Client: The target is a cyclic nucleotide binding-regulatory protein from Bacteroidota, possibly just one domain: MFSDFHAYIQKNTRLNEGQIQLMLSTAVKRTLRKNEVLLHQGEICRHKAFVARGLLRGYRVTEDGTEHLIWFSSRYWWTLEPDSYHNQTPSDYIIDALEECDVILWTKDAFDELLARIPELKTFSDQLVSRNLSITRERVFQSLSATAEEKYDAFVKSHPEIFARVPLHMVASYLGVSRKTITRIRRAQLGR

My starting minibinder is: MFFAPFDFDSSSSSSSSSLTEEEIEEEIEFLQKILDRLKKNGNDRLYELLKVQLEFILFFWGKR

Here is the predicted structure of the unmutated complex.
């Protein structure tokens, strides 16, 4: 678990060994069973999580019991509920494990101290922001114009490893299209 | 196309150019305007997806 984080940081930053160990010194390891909840709806998100292994989802449940899936978090992703974490207010979302997960947790206070003590960690965070802004701009334009089939194809191409691990109804929920539509697209593509 | 907040497993992550702070501000302002338009138009699903993605970006940016 910590070795996965160590490899991740060495690949993506110039932090020295002492700085990596400083980060890990304030971290807590946690293993989640399949379906175990990391953050309940209405809870305050007190931790930032690094996913060393597994697959999690972020979703909310409306009063009629409908699940609205918003994001996935797989190996080497960071996950939290950002509005709740930043403001320390109740979360509108649930984070739970879709399979067995290994996660590394920092409290907000612990991670804020790391950012203050390790300037390169802040620089790394800024580089991630730049990359994700570029990706987000493209997603906005495609979301406004893309057909259901184009969204499905883009998802399967971009994250085949997630597509292989989740039931089709979750893909439908994530893409914001009906399960019937996704089933029709898949059948048409396979039936050639 | 993912609404996942950050992907660090890609070896091609270096292909994206770094934006200046001013460019980051401009992109965030643009996305905020789109978010406001989606809210006014009642596109609830796309509004929620973009809102969460933008919250992740703003949080990691940490400008304030």
């Amino acid at each position: 678990m910590f070795s996965d984080f160590h490899a991740y940081i060495q690949k993506n930053t110039r932090l020295n060994e002492g700085q990596i160990q400083l980060m890990l010194s304030t971290a807590v390891k946690r293993t989640l069973r399949k379906n175990e909840v990391l953050l309940h709806q209405g809870e305050i998100c007190r931790h930032k999580a690094f996913v060393a292994r597994g697959l999690l989802r972020g979703y909310r449940v409306t009063e009629d019991g409908t699940e609205h899936l918003i994001w996935f978090s797989s190996r080497y992703w960071w996950t939290l509920e950002p509005d709740s974490y930043h403001n320390q207010t109740p979360s509108d979302y649930i984070i739970d494990a879709l399979e067995e997960c290994d996660v590394i947790l920092w409290t907000k206070d612990a991670f804020d101290e790391l950012l203050a003590r390790i300037p390169e960690l802040k620089t790394f965070s800024d580089q991630l922001v730049s990359r994700n802004l570029s990706i987000t701009r493209e997603r906005v334009f495609q979301s406004l114009s893309a057909t259901a089939e184009e969204k499905y194809d883009a998802f399967v191409k971009s994250h085949p490893e997630i597509f292989a691990r989740v039931p089709l109804h979750m893909v439908a929920s994530y893409l914001g299209v009906s399960r019937k539509t996704i089933t029709r697209i898949r059948r048409a593509q396979l039936g050639r | 196309m993912f609404f996942a907040p950050f992907d660090f497993d890609s070896s091609s992550s270096s292909s994206s150019s770094s934006l200046t702070e001013e460019e980051i501000e401009e992109e965030i302002e643009f996305l905020q305007k789109i978010l406001d338009r989606l809210k006014k138009n009642g596109n609830d699903r796309l509004y929620e997806l973009l809102k969460v993605q933008l919250e992740f970006i703003l949080f990691f940016w940490g400008k304030r």

How does it sit?

Consultant: Its N-terminal loop lies across target W77, L128 and R139. Helix 1 meets target L133 and R137, while helix 2 covers target I70, W71, L80 and P82. All structures and outcomes here are computed, so real binding may differ.

Client: The first trial combines F2W, L31R and L49F. What do these binder positions touch?

Consultant: Loop residue F2 rests on target R139, L31 in helix 1 on T136, and L49 in helix 2 on I70. The variant comes out behind in the prediction, with no reliable pose. Added bulk or charge could be responsible.

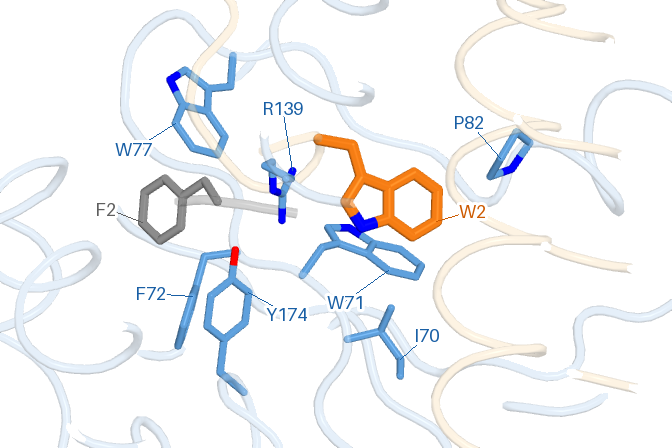
F2W overlaid on the earlier pose near target W71 and R139, with the old side chain gray, the new orange and target residues blue. The close-ups each come from a single predicted structure, whose polar contacts are dashed; the discussion ignores those that don't recur across predictions.

Client: What about D7M with F60Y?

Consultant: D7 hydrogen-bonds to target W77 and R131; F60's backbone bonds to target S125. Predicted affinity decreases, and placement becomes uncertain. Methionine cannot replace aspartate's side-chain hydrogen bond, though the tyrosine may also matter.

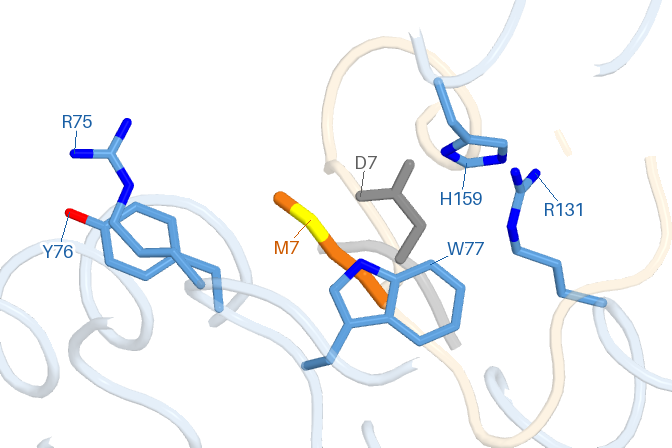
D7M near target W77 and R131.

Client: And S18N, K51L and F56R?

Consultant: S18 grazes target S130 and K51 grazes Y93, while F56 packs against target W71, L80 and P82. The set is computed to be unfavorable and yields no dependable pose. Arginine on that nonpolar patch is a plausible cause.

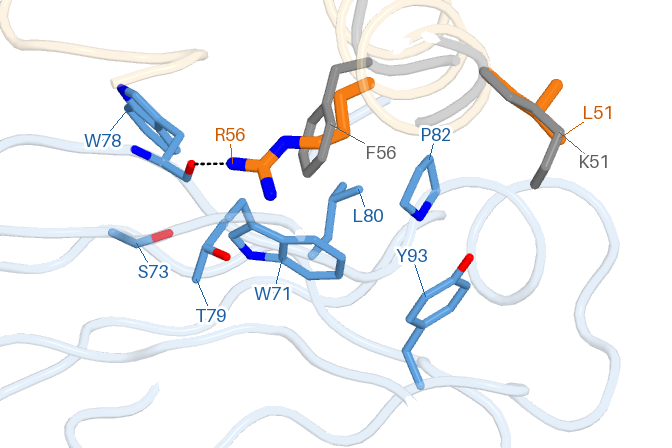
F56R and K51L near target W71, L80, P82 and Y93.

Client: What does E27Y do alone?

Consultant: E27, in helix 1, lies against target L133 and salt-bridges to R137. The substitution is expected to hurt, leaving the binder's position unresolved. Losing the charge pair probably contributes.

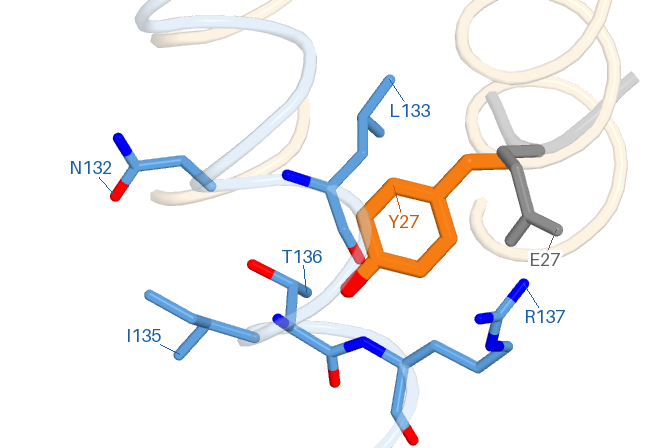
E27Y overlaid on the earlier pose near target L133 and R137.

Client: How about A4Y, F6E and F56L?

Consultant: A4 touches target W77, F6 covers L128, and F56 occupies the patch around L80. The modelled interface deteriorates, with no trustworthy arrangement. Glutamate suits a leucine neighbor poorly, but the three effects are inseparable.

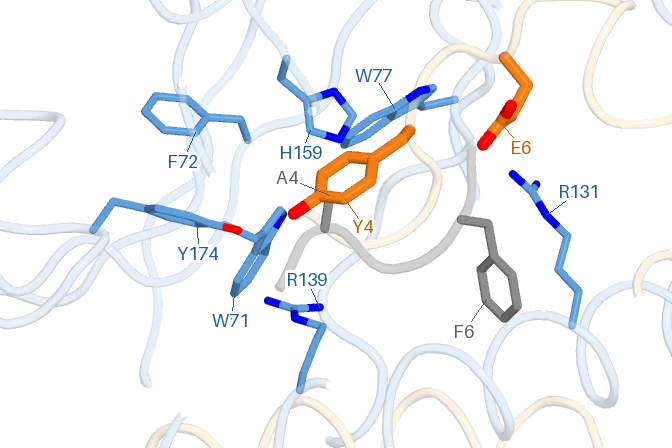
A4Y and F6E overlaid on the earlier pose near target W77, R131 and Y174.

Client: F8Q together with F56V?

Consultant: Binder F8 nestles among target Y8, F124 and L128, and F56 sits as before. This pair falls behind in the prediction and finds no clear pose. Both substitutions remove aromatic rings from hydrophobic surfaces, which may explain it.

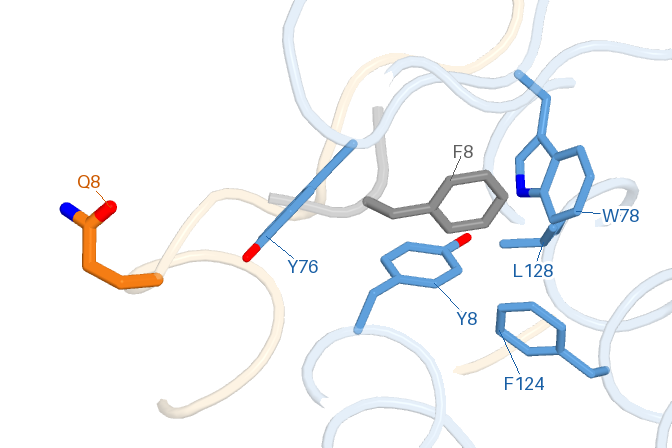
F8Q overlaid on the earlier pose near target Y8, F124 and L128.

Client: Take M1W, V52Y and F60Y.

Consultant: M1 contacts target R139, V52 fits against I70, W71 and Y93, and F60 bonds to S125. Predicted affinity drops, and the docking is uncertain. Every side chain grows, so crowding is possible.

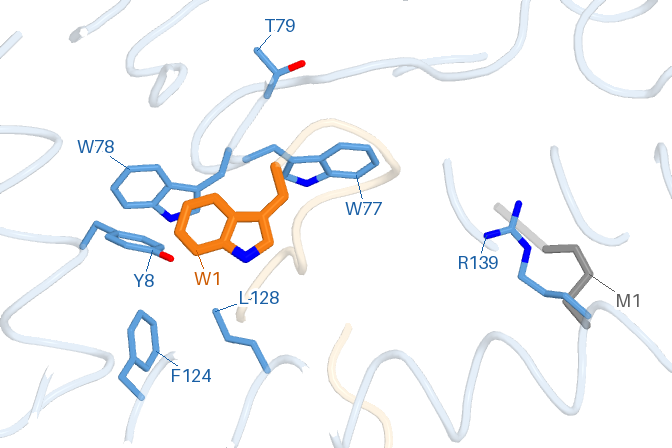
M1W overlaid on the earlier pose near target W77 and R139.

Client: What happens with A4F alone?

Consultant: A4 offers target W77 only a methyl group. The variant comes out ahead in the prediction and becomes the parent. F4 keeps W77 and reaches target H159, I162 and Y174, with a backbone bond to Y174. Binder D7 gains a salt bridge to target R131, although Q53 loses its bond to R139. The ring probably fills space that alanine leaves empty. The earlier A4Y has companion substitutions, so it says little against aromatics here.

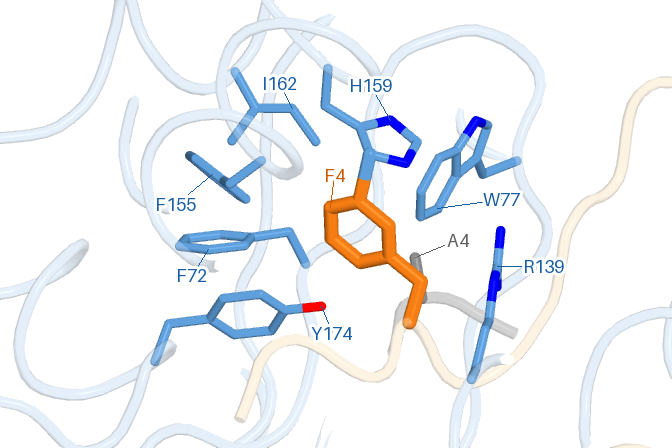
A4F near target W77, H159, I162 and Y174.

Client: And L38I on that parent?

Consultant: L38, in helix 1, only brushes target L144. Predicted affinity is essentially unchanged, so the parent stays. I38 makes no lasting contact, suggesting a peripheral position.

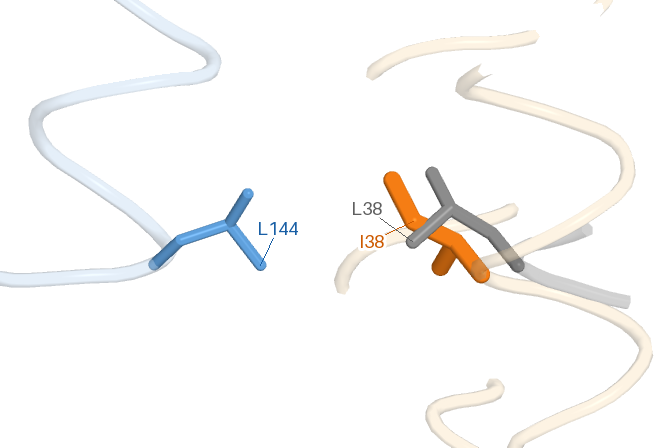
L38I beside target L144.

Client: What about M1Q?

Consultant: In this parent, M1 skims target S143 and K151. The prediction is about level, and methionine stays. Q1 settles on target Y174 and L175, perhaps because the chain end moves easily between comparable sites.

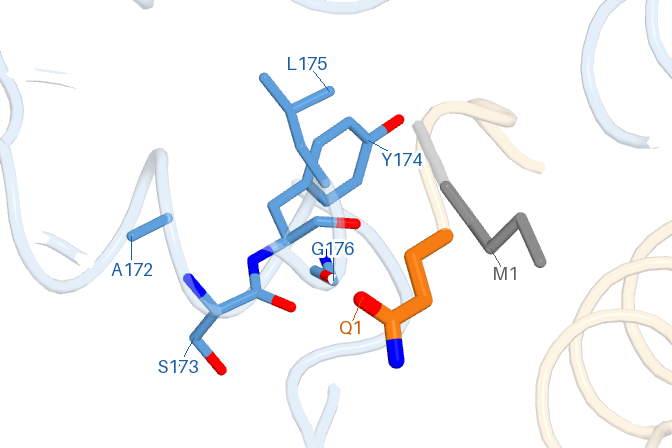
M1Q near target Y174 and L175, with the old binder overlaid on the new pose.

Client: How do F8V and F56L fare?

Consultant: F8 now packs on target W77 and W78, its backbone bonding to target Y8; F56 covers L80 and P82. The modelled interface deteriorates sharply, and no credible pose remains. Smaller side chains may leave gaps, though neither substitution is tested alone.

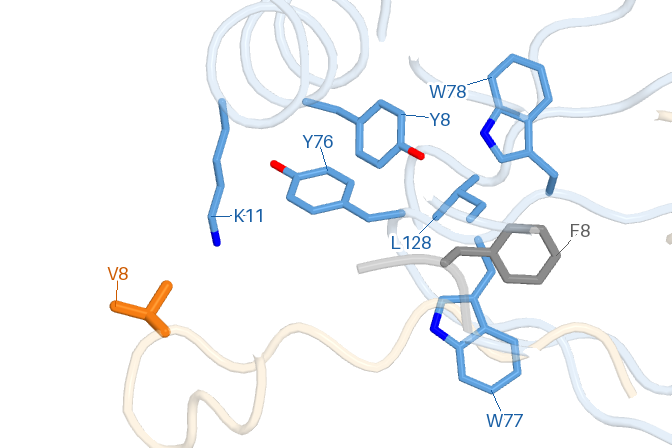
F8V overlaid on the earlier pose near target Y8, W77 and W78.

Client: And E55N?

Consultant: E55, in helix 2, touches target P82 and D83, close to the like charges of E81 and D83. The substitution is computed to be roughly neutral and is not kept. N55 still touches P82, so removing the repulsion apparently is not enough.

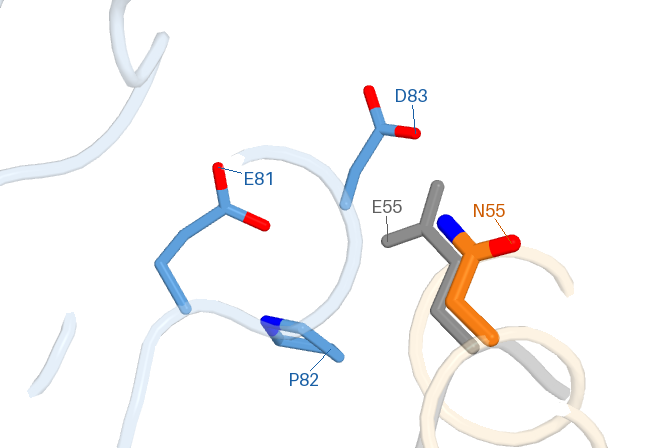
E55N near target E81, P82 and D83.

Client: F6Y adds just a hydroxyl. What follows?

Consultant: F6 lies against target L128, V129 and N132. Predicted affinity decreases, with no settled placement. This largely nonpolar site may reject polar groups, which would also fit the trial containing F6E.

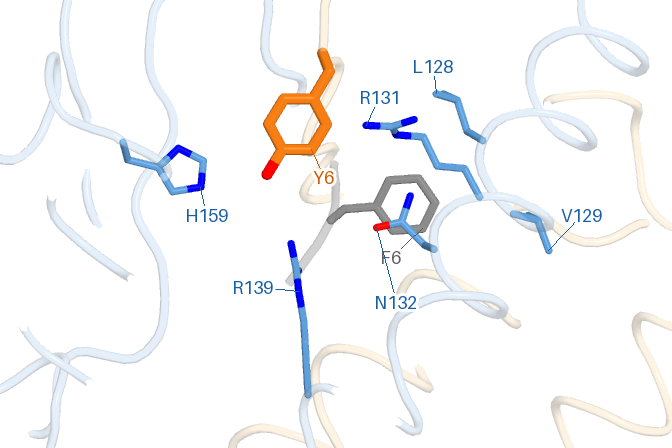
F6Y overlaid on the earlier pose near target L128, V129 and N132.

Client: Consider F30Y, E48M and F60K.

Consultant: F30 rests on target R137 and F60 on target L128. Binder E48 salt-bridges to target R60 and hydrogen-bonds to Y93. The combination is expected to hurt and gives no reliable pose. Losing those polar links or putting lysine against leucine could each contribute.

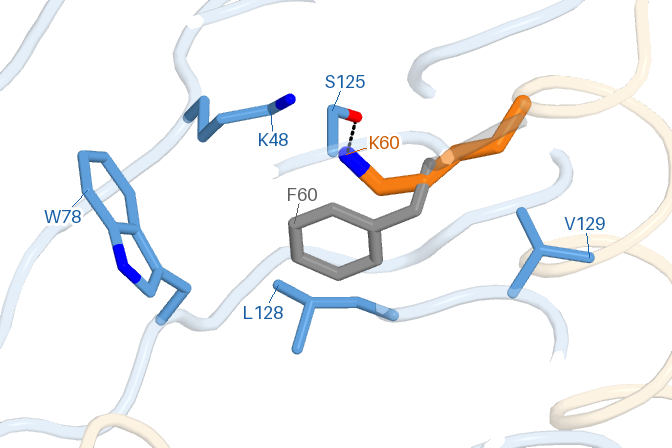
F60K near target W78, S125 and L128.

Client: What about E55G with F59V?

Consultant: E55 faces the acidic pair around target P82, while F59 packs on target K48, L80 and Y85. This variant comes out far ahead in the prediction and becomes the parent. G55 hardly reaches P82, and V59 contacts L80, P82 and Y85. Binder D9 also gains a salt bridge to target K11. Since E55N changes little, reduced bulk may matter more than charge removal, letting helix 2 seat better. Neither substitution earns the credit alone.

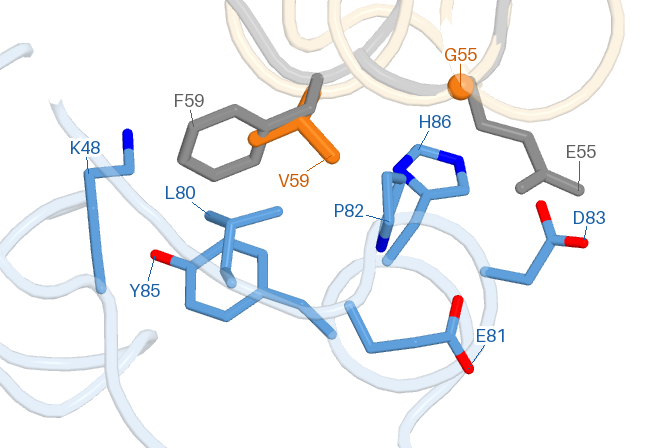
F59V and E55G near target L80, P82, D83 and Y85.

Client: And F2L, S11Q and L19F?

Consultant: All are loop positions. F2 touches target S143 and A154, S11 meets target K11 and N12, and L19 lies on S130 and L133. Predicted affinity holds steady, so the parent stands. L2 picks up target R139 and F19 adds S134, but Q11 loses the N12 bond. Gains and losses may cancel.

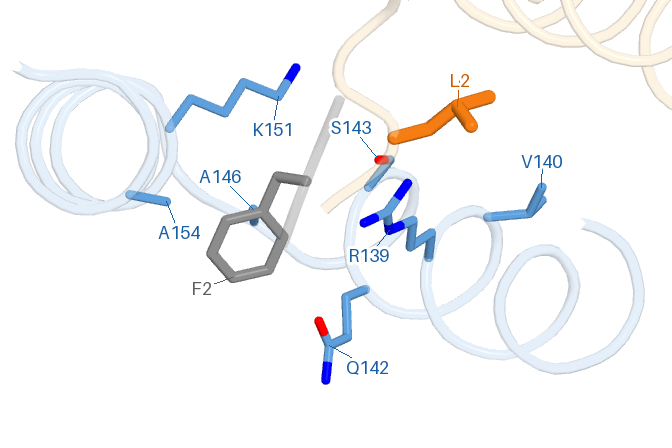
F2L near target R139, S143 and A154.

Client: How about D7Q, R45K and E48H?

Consultant: D7 salt-bridges to target R131. R45, in helix 2, bonds to the backbone of target L69, S173 and Y174, and E48 engages target R60 and Y93. The modelled interface improves, making this the parent. Q7 hydrogen-bonds to R131 and reaches I135, K45 keeps the backbone bonds and adds G176, and H48 hydrogen-bonds to R60 and Y93. Binder D9 switches to target R131, and K51 pairs with target D92. Preserved hydrogen bonding with extra packing may explain the joint gain.

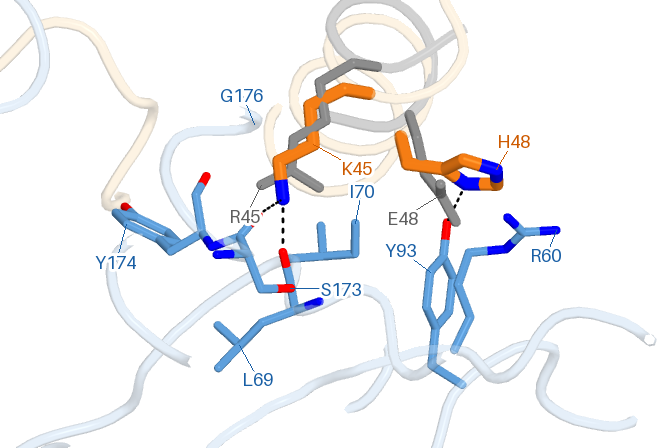
R45K and E48H near target R60, L69, Y93 and Y174.

Client: What do Q7D, E26A and V52W do?

Consultant: Q7 contacts target R131 and I135, E26 has no steady partner, and V52 fits among target I70, W71, P82 and Y93. The set is computed to be unfavorable and is dropped. D7 regains the R131 salt bridge but loses I135, and D9 gives up its own bridge to R131. A26 stays clear of the target, while W52 loses I70 and Y93. Tryptophan may be too large, though the reversal at position 7 could contribute.

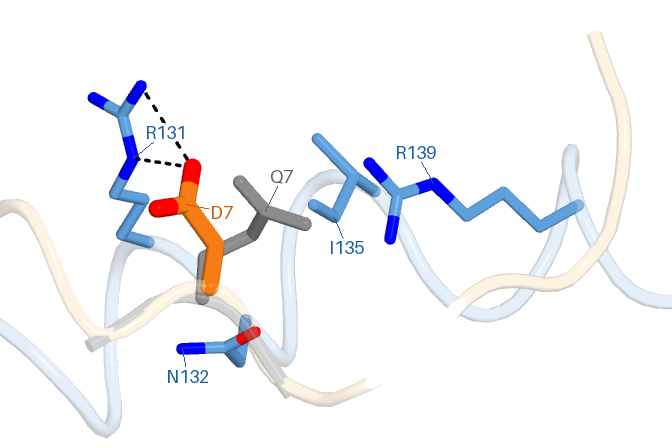
Q7D near target R131, N132 and I135.

Client: Which design is best overall?

Consultant: The one carrying A4F, D7Q, R45K, E48H, E55G and F59V, far ahead of the start in the prediction and with a confidently modelled interface: MFFFPFQFDSSSSSSSSSLTEEEIEEEIEFLQKILDRLKKNGNDKLYHLLKVQLGFILVFWGKR

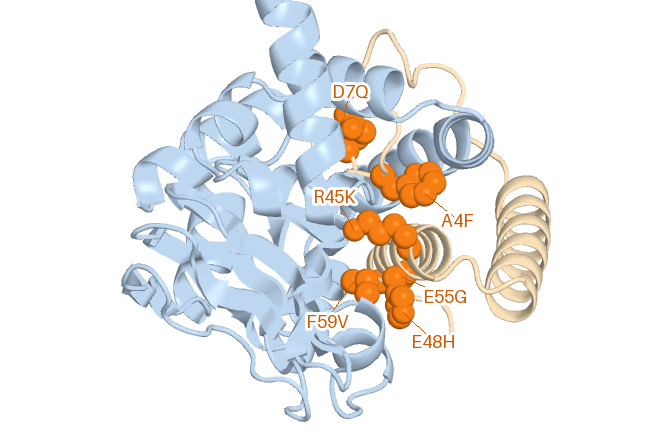
The final complex, with the target pale blue, the binder pale orange and changed side chains as orange spheres.

Client: So what does this target want from a binder?

Consultant: The predictions favor an aromatic loop, with binder F6 on target L128, F8 on W77 and W78, and phenylalanine at position 4. That last ring ends up against target R139 and V140, so its exact site is less certain.

They favor binder E27 paired with target R137, and hydrogen-bonding side chains at binder positions 7, 45 and 48, facing target R131, the backbone around Y174, and R60 and Y93, respectively. On helix 2, they favor compact V52, G55 and V59 around target P82, alongside the rings of F56 and F60.

They disfavor tyrosine at binder positions 6 and 27. Enlarging V52, shrinking F8, or replacing F56 or F60 also looks unwise, although that evidence comes only from combined substitutions.